Engineer: A tyrosine on a strand of our target, an archaeal KH domain-containing protein, sits among several binder side chains.

The target sequence is: MKAPICEVCLKTDDILCPADEKKLQEGVISELDVKIARLLYKLLGDADIEFKRAVEAGDLIVIMVGEGDVPLTIGKGGKNIKLLMRELGKRIRVIEGREIKGTDDVKKLATDLFYPASIFGVNVVYKPNGGQYYKVLVLQRDKNKLPEKPEVLENILTQITGKDAKITFI

The starting minibinder is: MSEAELEPSSEDDKVLREILADGEKEGVSAEDIIAAFLKALEANPEGYMYVNYKGKQARLELVKQ

Backbone model:
Amino acid sequence: MKAPICEVCLKTDDILCPADEKKLQEGVISELDVKIARLLYKLLGDADIEFKRAVEAGDLIVIMVGEGDVPLTIGKGGKNIKLLMRELGKRIRVIEGREIKGTDDVKKLATDLFYPASIFGVNVVYKPNGGQYYKVLVLQRDKNKLPEKPEVLENILTQITGKDAKITFI
Amino acid sequence: MSEAELEPSSEDDKVLREILADGEKEGVSAEDIIAAFLKALEANPEGYMYVNYKGKQARLELVKQ
């Protein structure tokens, strides 16, 4: 299993090595990332999967994994995700993580996150002060297909992309 | 109170980003470039304009909150 903490830290319960502790202090990883990495290691062991990162908004945790790793992370009959929900006390969604280089990547991420609602498009909006945000375009007919409240999805996207995200219904 | 914002089409954002990046190399801030485009757009009653840069064209639209 590949994770944002080293193999020794995956196998321990309470301590991080100095390098991983530095990542935590610098905000490269979160306490949630450490907790989830260790839980996934206990469930999956040496399975060929990657855990990348997790983000949280309200009663939802979104777990980002490597390409093709969603099914094994969920587990047969959802057994892995059910245990994660029990241990974490929140609803869990698992999606493929990706590097965000532009609006195409944001659109792919939002497509996974907003499923079964469809994404019409993603634009960048430029403010007079130099600030920027993503405008995520969703058709009005898809509004009731969103799996979460819009403000939760906006928060999750903002955390993942590092730029404010706003949903606009068209 | 509304504040005007600049929105390129999704496909044309790359052209605007190239303009902003080249401006930074010449010591012109992105904020100043965006403000100049907004000023030009606010003077245009149609609320959009085309800019040509290095053989590429971008459509910029004025958006009000």
């Amino acid at each position: 299993m590949k994770a944002p903490i080293c193999e020794v830290c995956l196998k321990t319960d309470d301590i991080l090595c100095p390098a991983d502790e530095k990542k935590l202090q610098e905000g490269v990883i979160s306490e949630l990332d450490v907790k989830i990495a260790r839980l996934l290691y206990k469930l999956l062991g040496d399975a060929d999967i990657e855990f990348k990162r997790a983000v949280e908004a309200g009663d939802l945790i979104v777990i980002m994994v490597g390409e093709g790793d969603v099914p094994l992370t969920i587990g047969k009959g959802g057994k892995n995700i059910k245990l994660l929900m029990r241990e974490l006390g929140k609803r869990i969604r698992v999606i493929e993580g990706r590097e965000i280089k532009g609006t195409d990547d944001v659109k792919k991420l939002a497509t996974d996150l907003f499923y079964p609602a469809s994404i019409f498009g993603v634009n960048v909006v430029y403010k007079p002060n130099g600030g920027q945000y993503y405008k995520v375009l969703v058709l009005q007919r898809d509004k009731n297909k969103l799996p979460e409240k819009p403000e939760v999805l906006e928060n999750i996207l903002t955390q993942i992309t590092g730029k404010d995200a706003k949903i606009t219904f068209i | 109170m509304s504040e005007a914002e600049l929105e390129p089409s999704s496909e044309d954002d790359k052209v605007l980003r190239e303009i902003l990046a080249d401006g930074e190399k010449e010591g012109v801030s992105a904020e100043d470039i965006i403000a100049a485009f907004l000023k030009a757009l606010e003077a245009n009653p149609e609320g959009y304009m085309y800019v040509n840069y290095k053989g590429k064209q971008a459509r910029l639209e004025l958006v009000k909150q």

What holds them together?

Analyst: The structures and binding effects here are all a model's educated guesses, not measurements. That tyrosine is Y126; residues numbered above 100 are the target's, the rest the binder's. The binder's first strand runs alongside it, and two helices gather around its ring.

Engineer: Would E to Y at position 7, R to F at 17, L to I at 20 and L to F at 38 make the binder better?

Analyst: Probably not; it looks worse, with no reliable predicted pose. The strand loses E7's salt bridge to K135, but the three helix replacements near Y126 and P128 could also contribute.

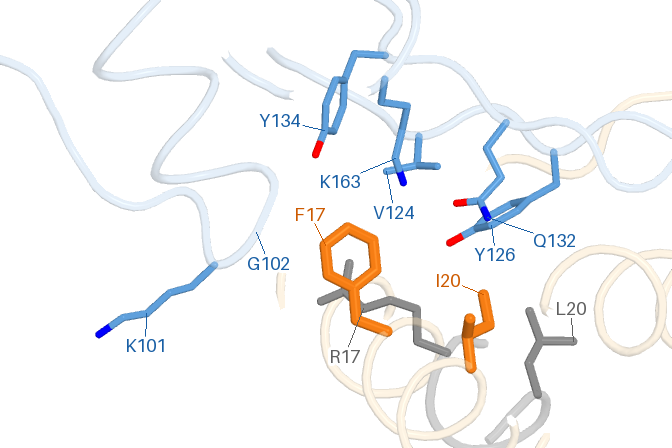
Replacements R to F at 17 and L to I at 20 near V124 and Y126, with old side chains gray, new ones orange and target residues blue. In every panel, a dashed line is a polar contact in that particular model; only those that persist from model to model count as bonds in the text.

Engineer: How does L to W at position 6 stack up against the best design so far?

Analyst: Behind it, in the prediction, with no dependable placement. L6 hydrogen-bonds to Y126 backbone to backbone, which tryptophan could also do, so the contacts leave the loss unexplained.

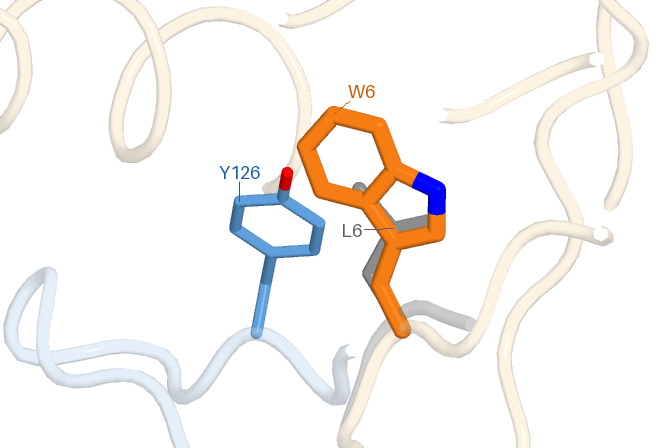
L to W at 6, beside Y126.

Engineer: Does binding get worse or better with E to W at position 5, E to I at 7, S to G at 9 and D to L at 13?

Analyst: Worse, the model suggests, and it cannot place this mutant confidently. The side-chain hydrogen bonds from E5 to Y133, E7 to N123 and D13 to Y126 are all removed, which may matter.

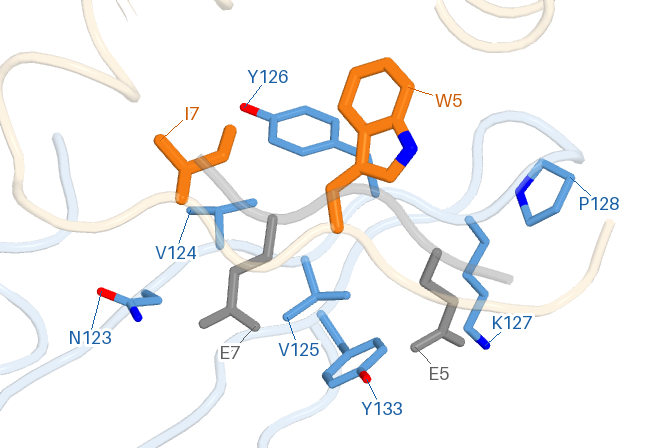
E to W at 5 and E to I at 7 near V125 and Y133, overlaid on the earlier pose.

Engineer: Would P to A at position 8 improve the binder?

Analyst: Probably, yes, with a large predicted gain. P8 rests against Y126, but proline has no backbone NH to donate. A8 forms a backbone hydrogen bond with V124, which likely extends the strand pairing. L6 now leans on Y126, and S10 hydrogen-bonds to D104. This becomes the best design so far.

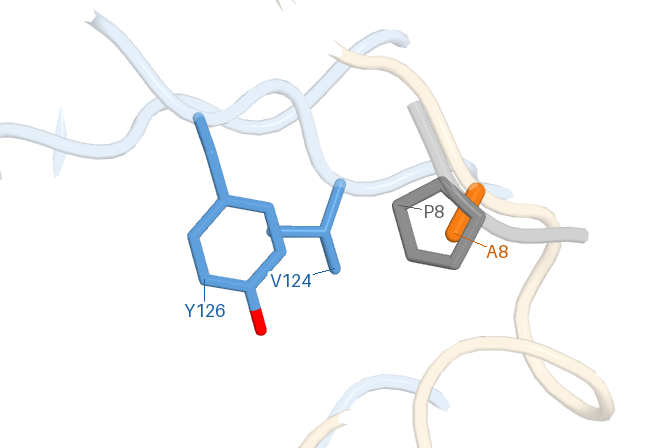
P to A at 8, beside V124 and Y126.

Engineer: How does a mutant with E to L at position 5, E to N at 7, A to L at 8 and K to E at 14 compare?

Analyst: It is predicted to fall behind. L5 lacks the hydrogen bond to Y133, and the salt bridges from E7 to K135 and K14 to D104 disappear. A new one from E11 to K107 apparently cannot compensate.

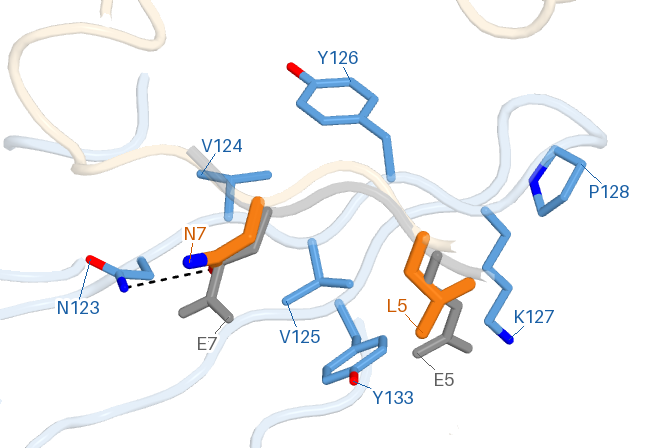
E to L at 5 and E to N at 7, near N123, V125 and Y133.

Engineer: Is binding worse or better with A to L at positions 4 and 8, D to N at 13 and L to I at 20?

Analyst: Most likely neither, going by the prediction. L8 keeps the backbone bond to V124, and N13 still hydrogen-bonds to Y126, so that contact seems not to need a charge. The replacements are not kept.

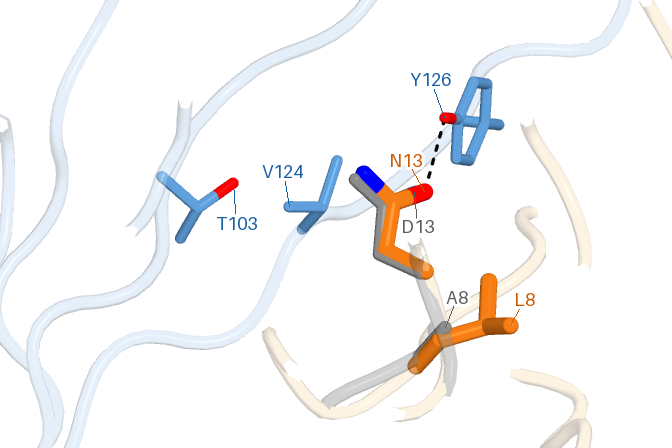
D to N at 13 and A to L at 8, near V124 and Y126.

Engineer: Would S to N at position 9, L to I at 20, A to I at 30 and A to S at 35 help?

Analyst: Probably, yes; predicted binding improves. I20 in the first helix sits more firmly against Y126, and I30 in the second reaches G130, while N9 and S35 only graze the target. Added nonpolar contact may be the reason, though no replacement is isolated. All four carry forward.

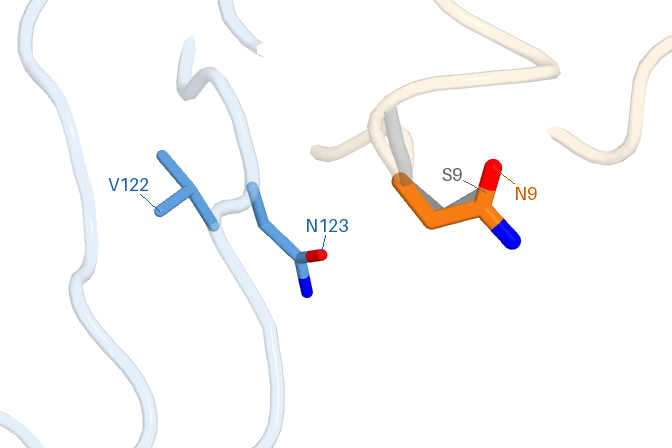
S to N at 9, near V122 and N123.

Engineer: Where does a mutant with E to A at position 5, R to V at 17, I to Y at 20 and I to G at 34 stand?

Analyst: Far behind in the model, without a trustworthy pose. Both isoleucines border Y126, and glycine offers it no side chain and tends to loosen helices. Losing E5's bond to Y133 could hurt too.

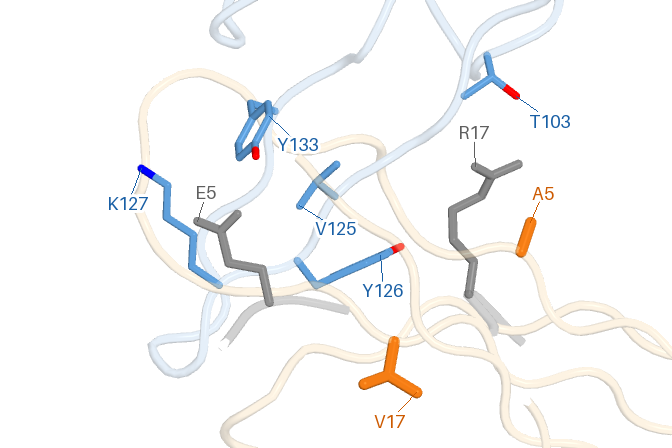
E to A at 5 and R to V at 17 near Y126 and Y133, overlaid on the earlier pose.

Engineer: Does binding get worse or better with E to R at position 5, D to E at 13, L to F at 16 and I to A at 30?

Analyst: Much worse, the model expects. R5 still bonds to Y133 but loses contact with K127, perhaps through charge repulsion. The longer E13 leaves Y126 for T103, and A30 no longer reaches G130. F16 stays against Y126.

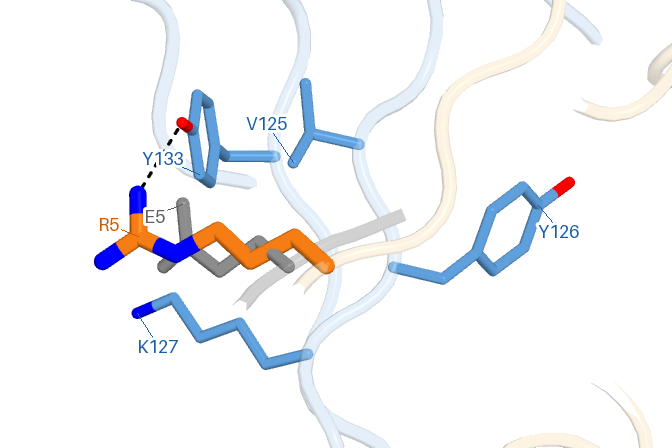
E to R at 5, near V125, K127 and Y133.

Engineer: Would E to L at position 5, E to N at 7, N to S at 9 and D to A at 13 make it better?

Analyst: Probably not; it looks much worse in the prediction. L5 covers the same target residues as E5 but cannot hydrogen-bond to Y133, N7 loses the K135 salt bridge, and A13 loses Y126. Nonpolar contact alone seems insufficient here.

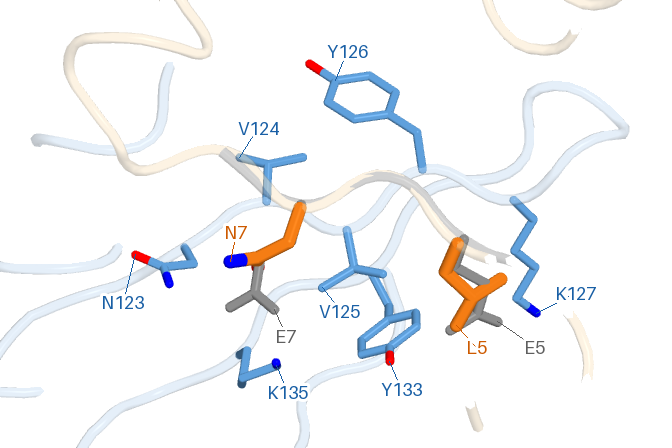
E to L at 5 and E to N at 7, near N123, Y133 and K135.

Engineer: How does L to W at position 6, with A to M at 8, R to L at 17 and L to W at 38, stack up?

Analyst: Far behind, as modelled, with no settled pose. Three side chains grow where the binder meets V124, Y126 and P128, so crowding is possible but unconfirmed.

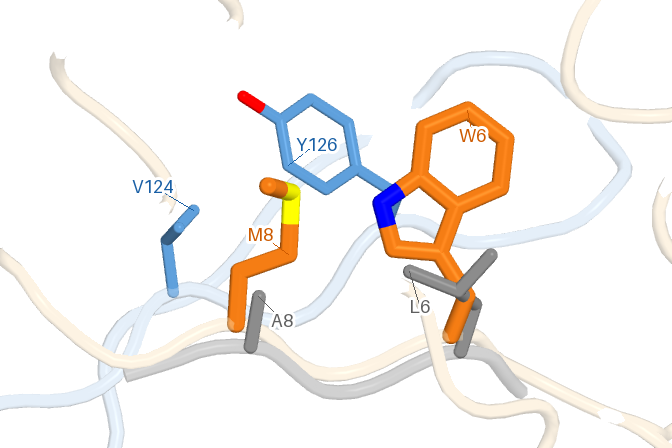
L to W at 6 and A to M at 8, near V124 and Y126.

Engineer: Is binding worse or better with E to A at position 7, A to D at 8, I to K at 30 and L to K at 38?

Analyst: Much worse is the prediction, and the placement is unreliable. The K135 salt bridge is removed, and lysines replace the nonpolar side chains against G130 and P128, which offer no charged side chain to pair with.

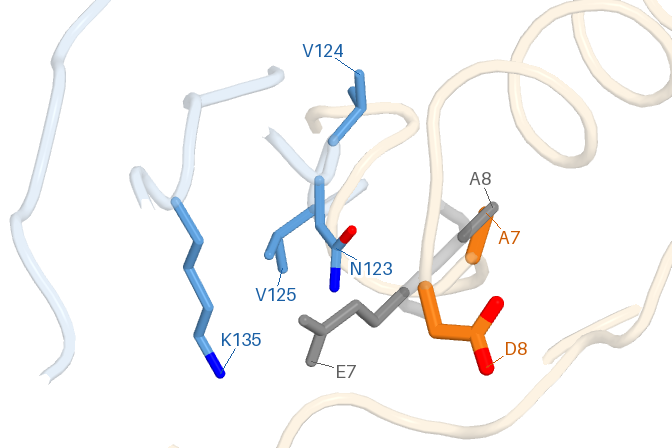
E to A at 7 and A to D at 8 near V124 and K135, overlaid on the earlier pose.

Engineer: Would E to D at position 5, E to M at 7, A to G at 8 and I to M at 34 help?

Analyst: Probably not; it looks much worse to the model, which finds no convincing pose. Aspartate may fall short of Y133, methionine cannot form a salt bridge with K135, and glycine may slacken the strand.

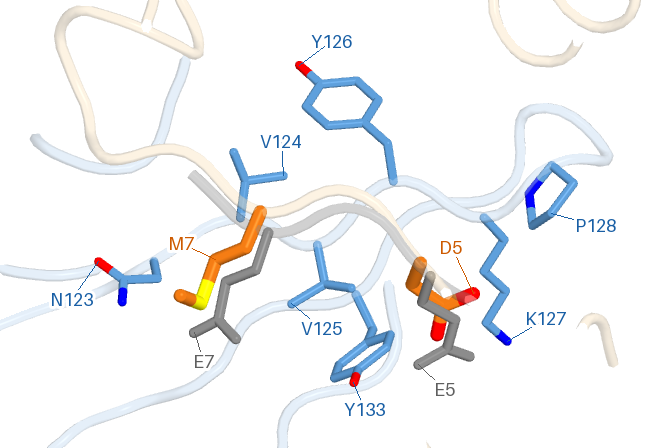
E to M at 7 and E to D at 5, near N123, V125 and Y133.

Engineer: How does R to K at position 17 compare with the best design so far?

Analyst: Roughly level in predicted binding. R17, in the first helix, only brushes Y126, while K17 hydrogen-bonds to it and Q132. Extra bonds need not bring a gain, and R17 stays.

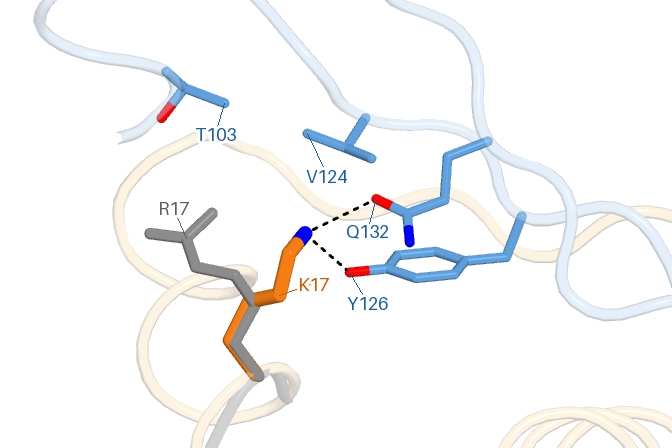
R to K at 17, near Y126 and Q132.

Engineer: Does binding get worse or better with M to N at position 1, A to V at 4, A to E at 43 and N to K at 44?

Analyst: Better, the model suggests, though their own contacts do not explain it: V4 just skims P128, and the others make no lasting contact. Elsewhere, S10 hydrogen-bonds to T103 and D104 and I30 meets Y126, so the effect may be indirect. All four carry forward.

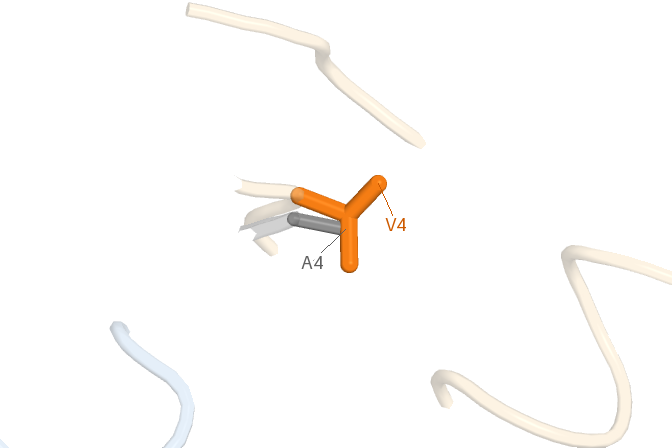
A to V at 4, with no target residue close enough to draw.

Engineer: Would D to S at position 32 improve the binder?

Analyst: Probably not; predicted binding looks unchanged. Neither side chain engages the target from this spot on the second helix, and D32 stays.

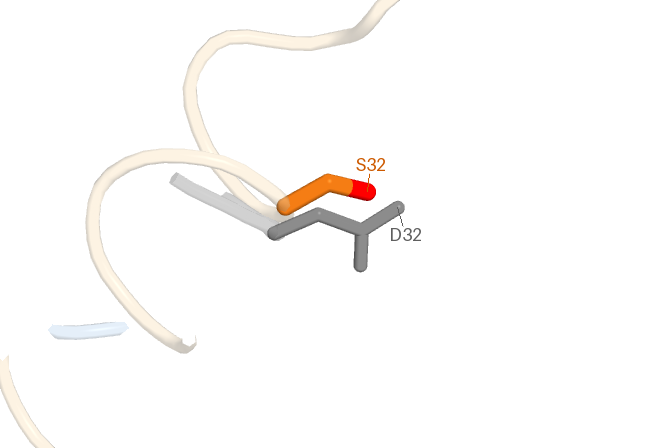
D to S at 32, with no target residue close enough to draw.

Engineer: How does a mutant with A to R at position 8, L to N at 16, E to N at 31 and L to I at 38 fare?

Analyst: Far behind by prediction, with no reliable placement. It puts a long charged side chain on the strand by V124 and a polar one in the nonpolar lining around Y126. Either could hurt, as could the changes beside N129 and P128.

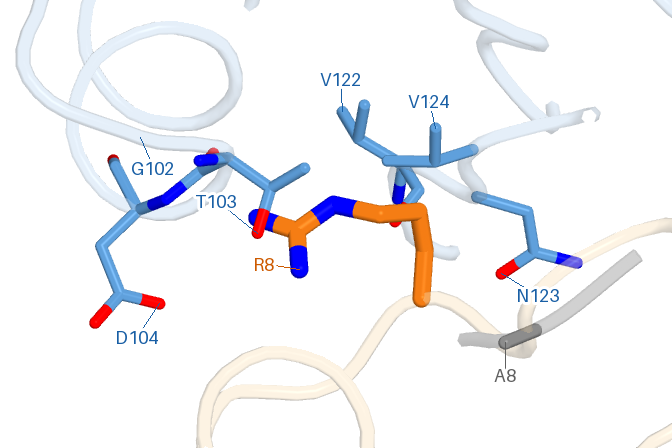
A to R at 8 near V122, N123 and V124, overlaid on the earlier pose.

Engineer: Is binding worse or better with D to S at position 12?

Analyst: Most likely neither, in the model. Neither residue holds onto the target from the first helix, though S10 loses a backbone bond to V122. D12 stays.

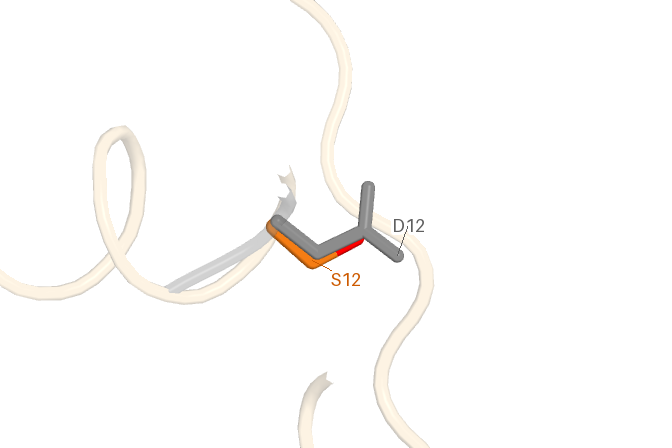
D to S at 12, with no target residue close enough to draw.

Engineer: Would L to W at position 6, I to V at 20, I to L at 30 and S to W at 35 make it better?

Analyst: Probably not; predicted binding looks much worse. W6 keeps the backbone bond and touches Y126, and W35 meets P128. But V20 and L30 both lose Y126, and D13 no longer rests against it, suggesting a disrupted pocket.

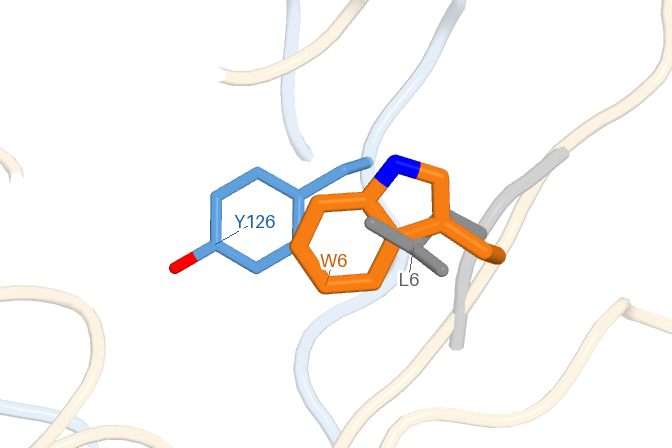
L to W at 6, beside Y126.

Engineer: Which design comes out best overall?

Analyst: The one with N1, V4, A8, N9, I20, I30, S35, E43 and K44, whose predicted binding is far better than the start's, with a confidently modelled interface.

Its sequence is: NSEVELEANSEDDKVLREIIADGEKEGVSIEDIISAFLKALEEKPEGYMYVNYKGKQARLELVKQ

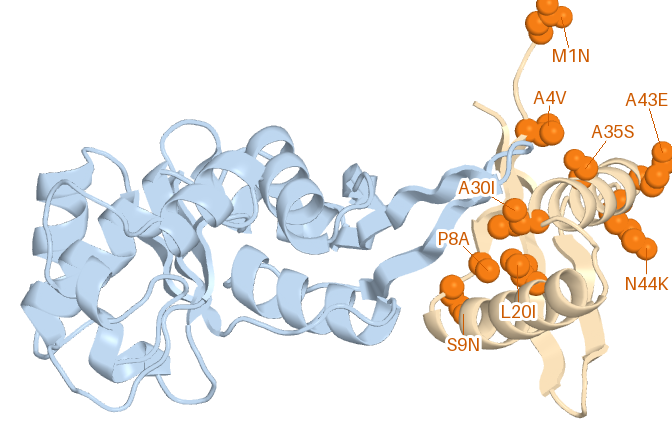
The final complex, with the target pale blue, the binder pale orange and side chains that differ from the start as orange spheres.

Engineer: So what does this target want from a binder?

Analyst: The predictions favor a strand whose backbone pairs with Y126 and V124 at positions 6 and 8, with leucine at 6 and alanine at 8. Glutamates suit position 5, against K127 and Y133, and position 7, against N123 and K135. Around Y126 they favor a short hydrogen-bonding side chain at 13 and a nonpolar lining of L16, I20, I30 and I34, with L38 against P128. S10 and K14 add polar contacts to D104.

They disfavor proline at 8 and tryptophan at 6. Removing the strand's glutamates, or shrinking or charging the nonpolar lining, also looks unfavorable, though that evidence comes only from combined replacements.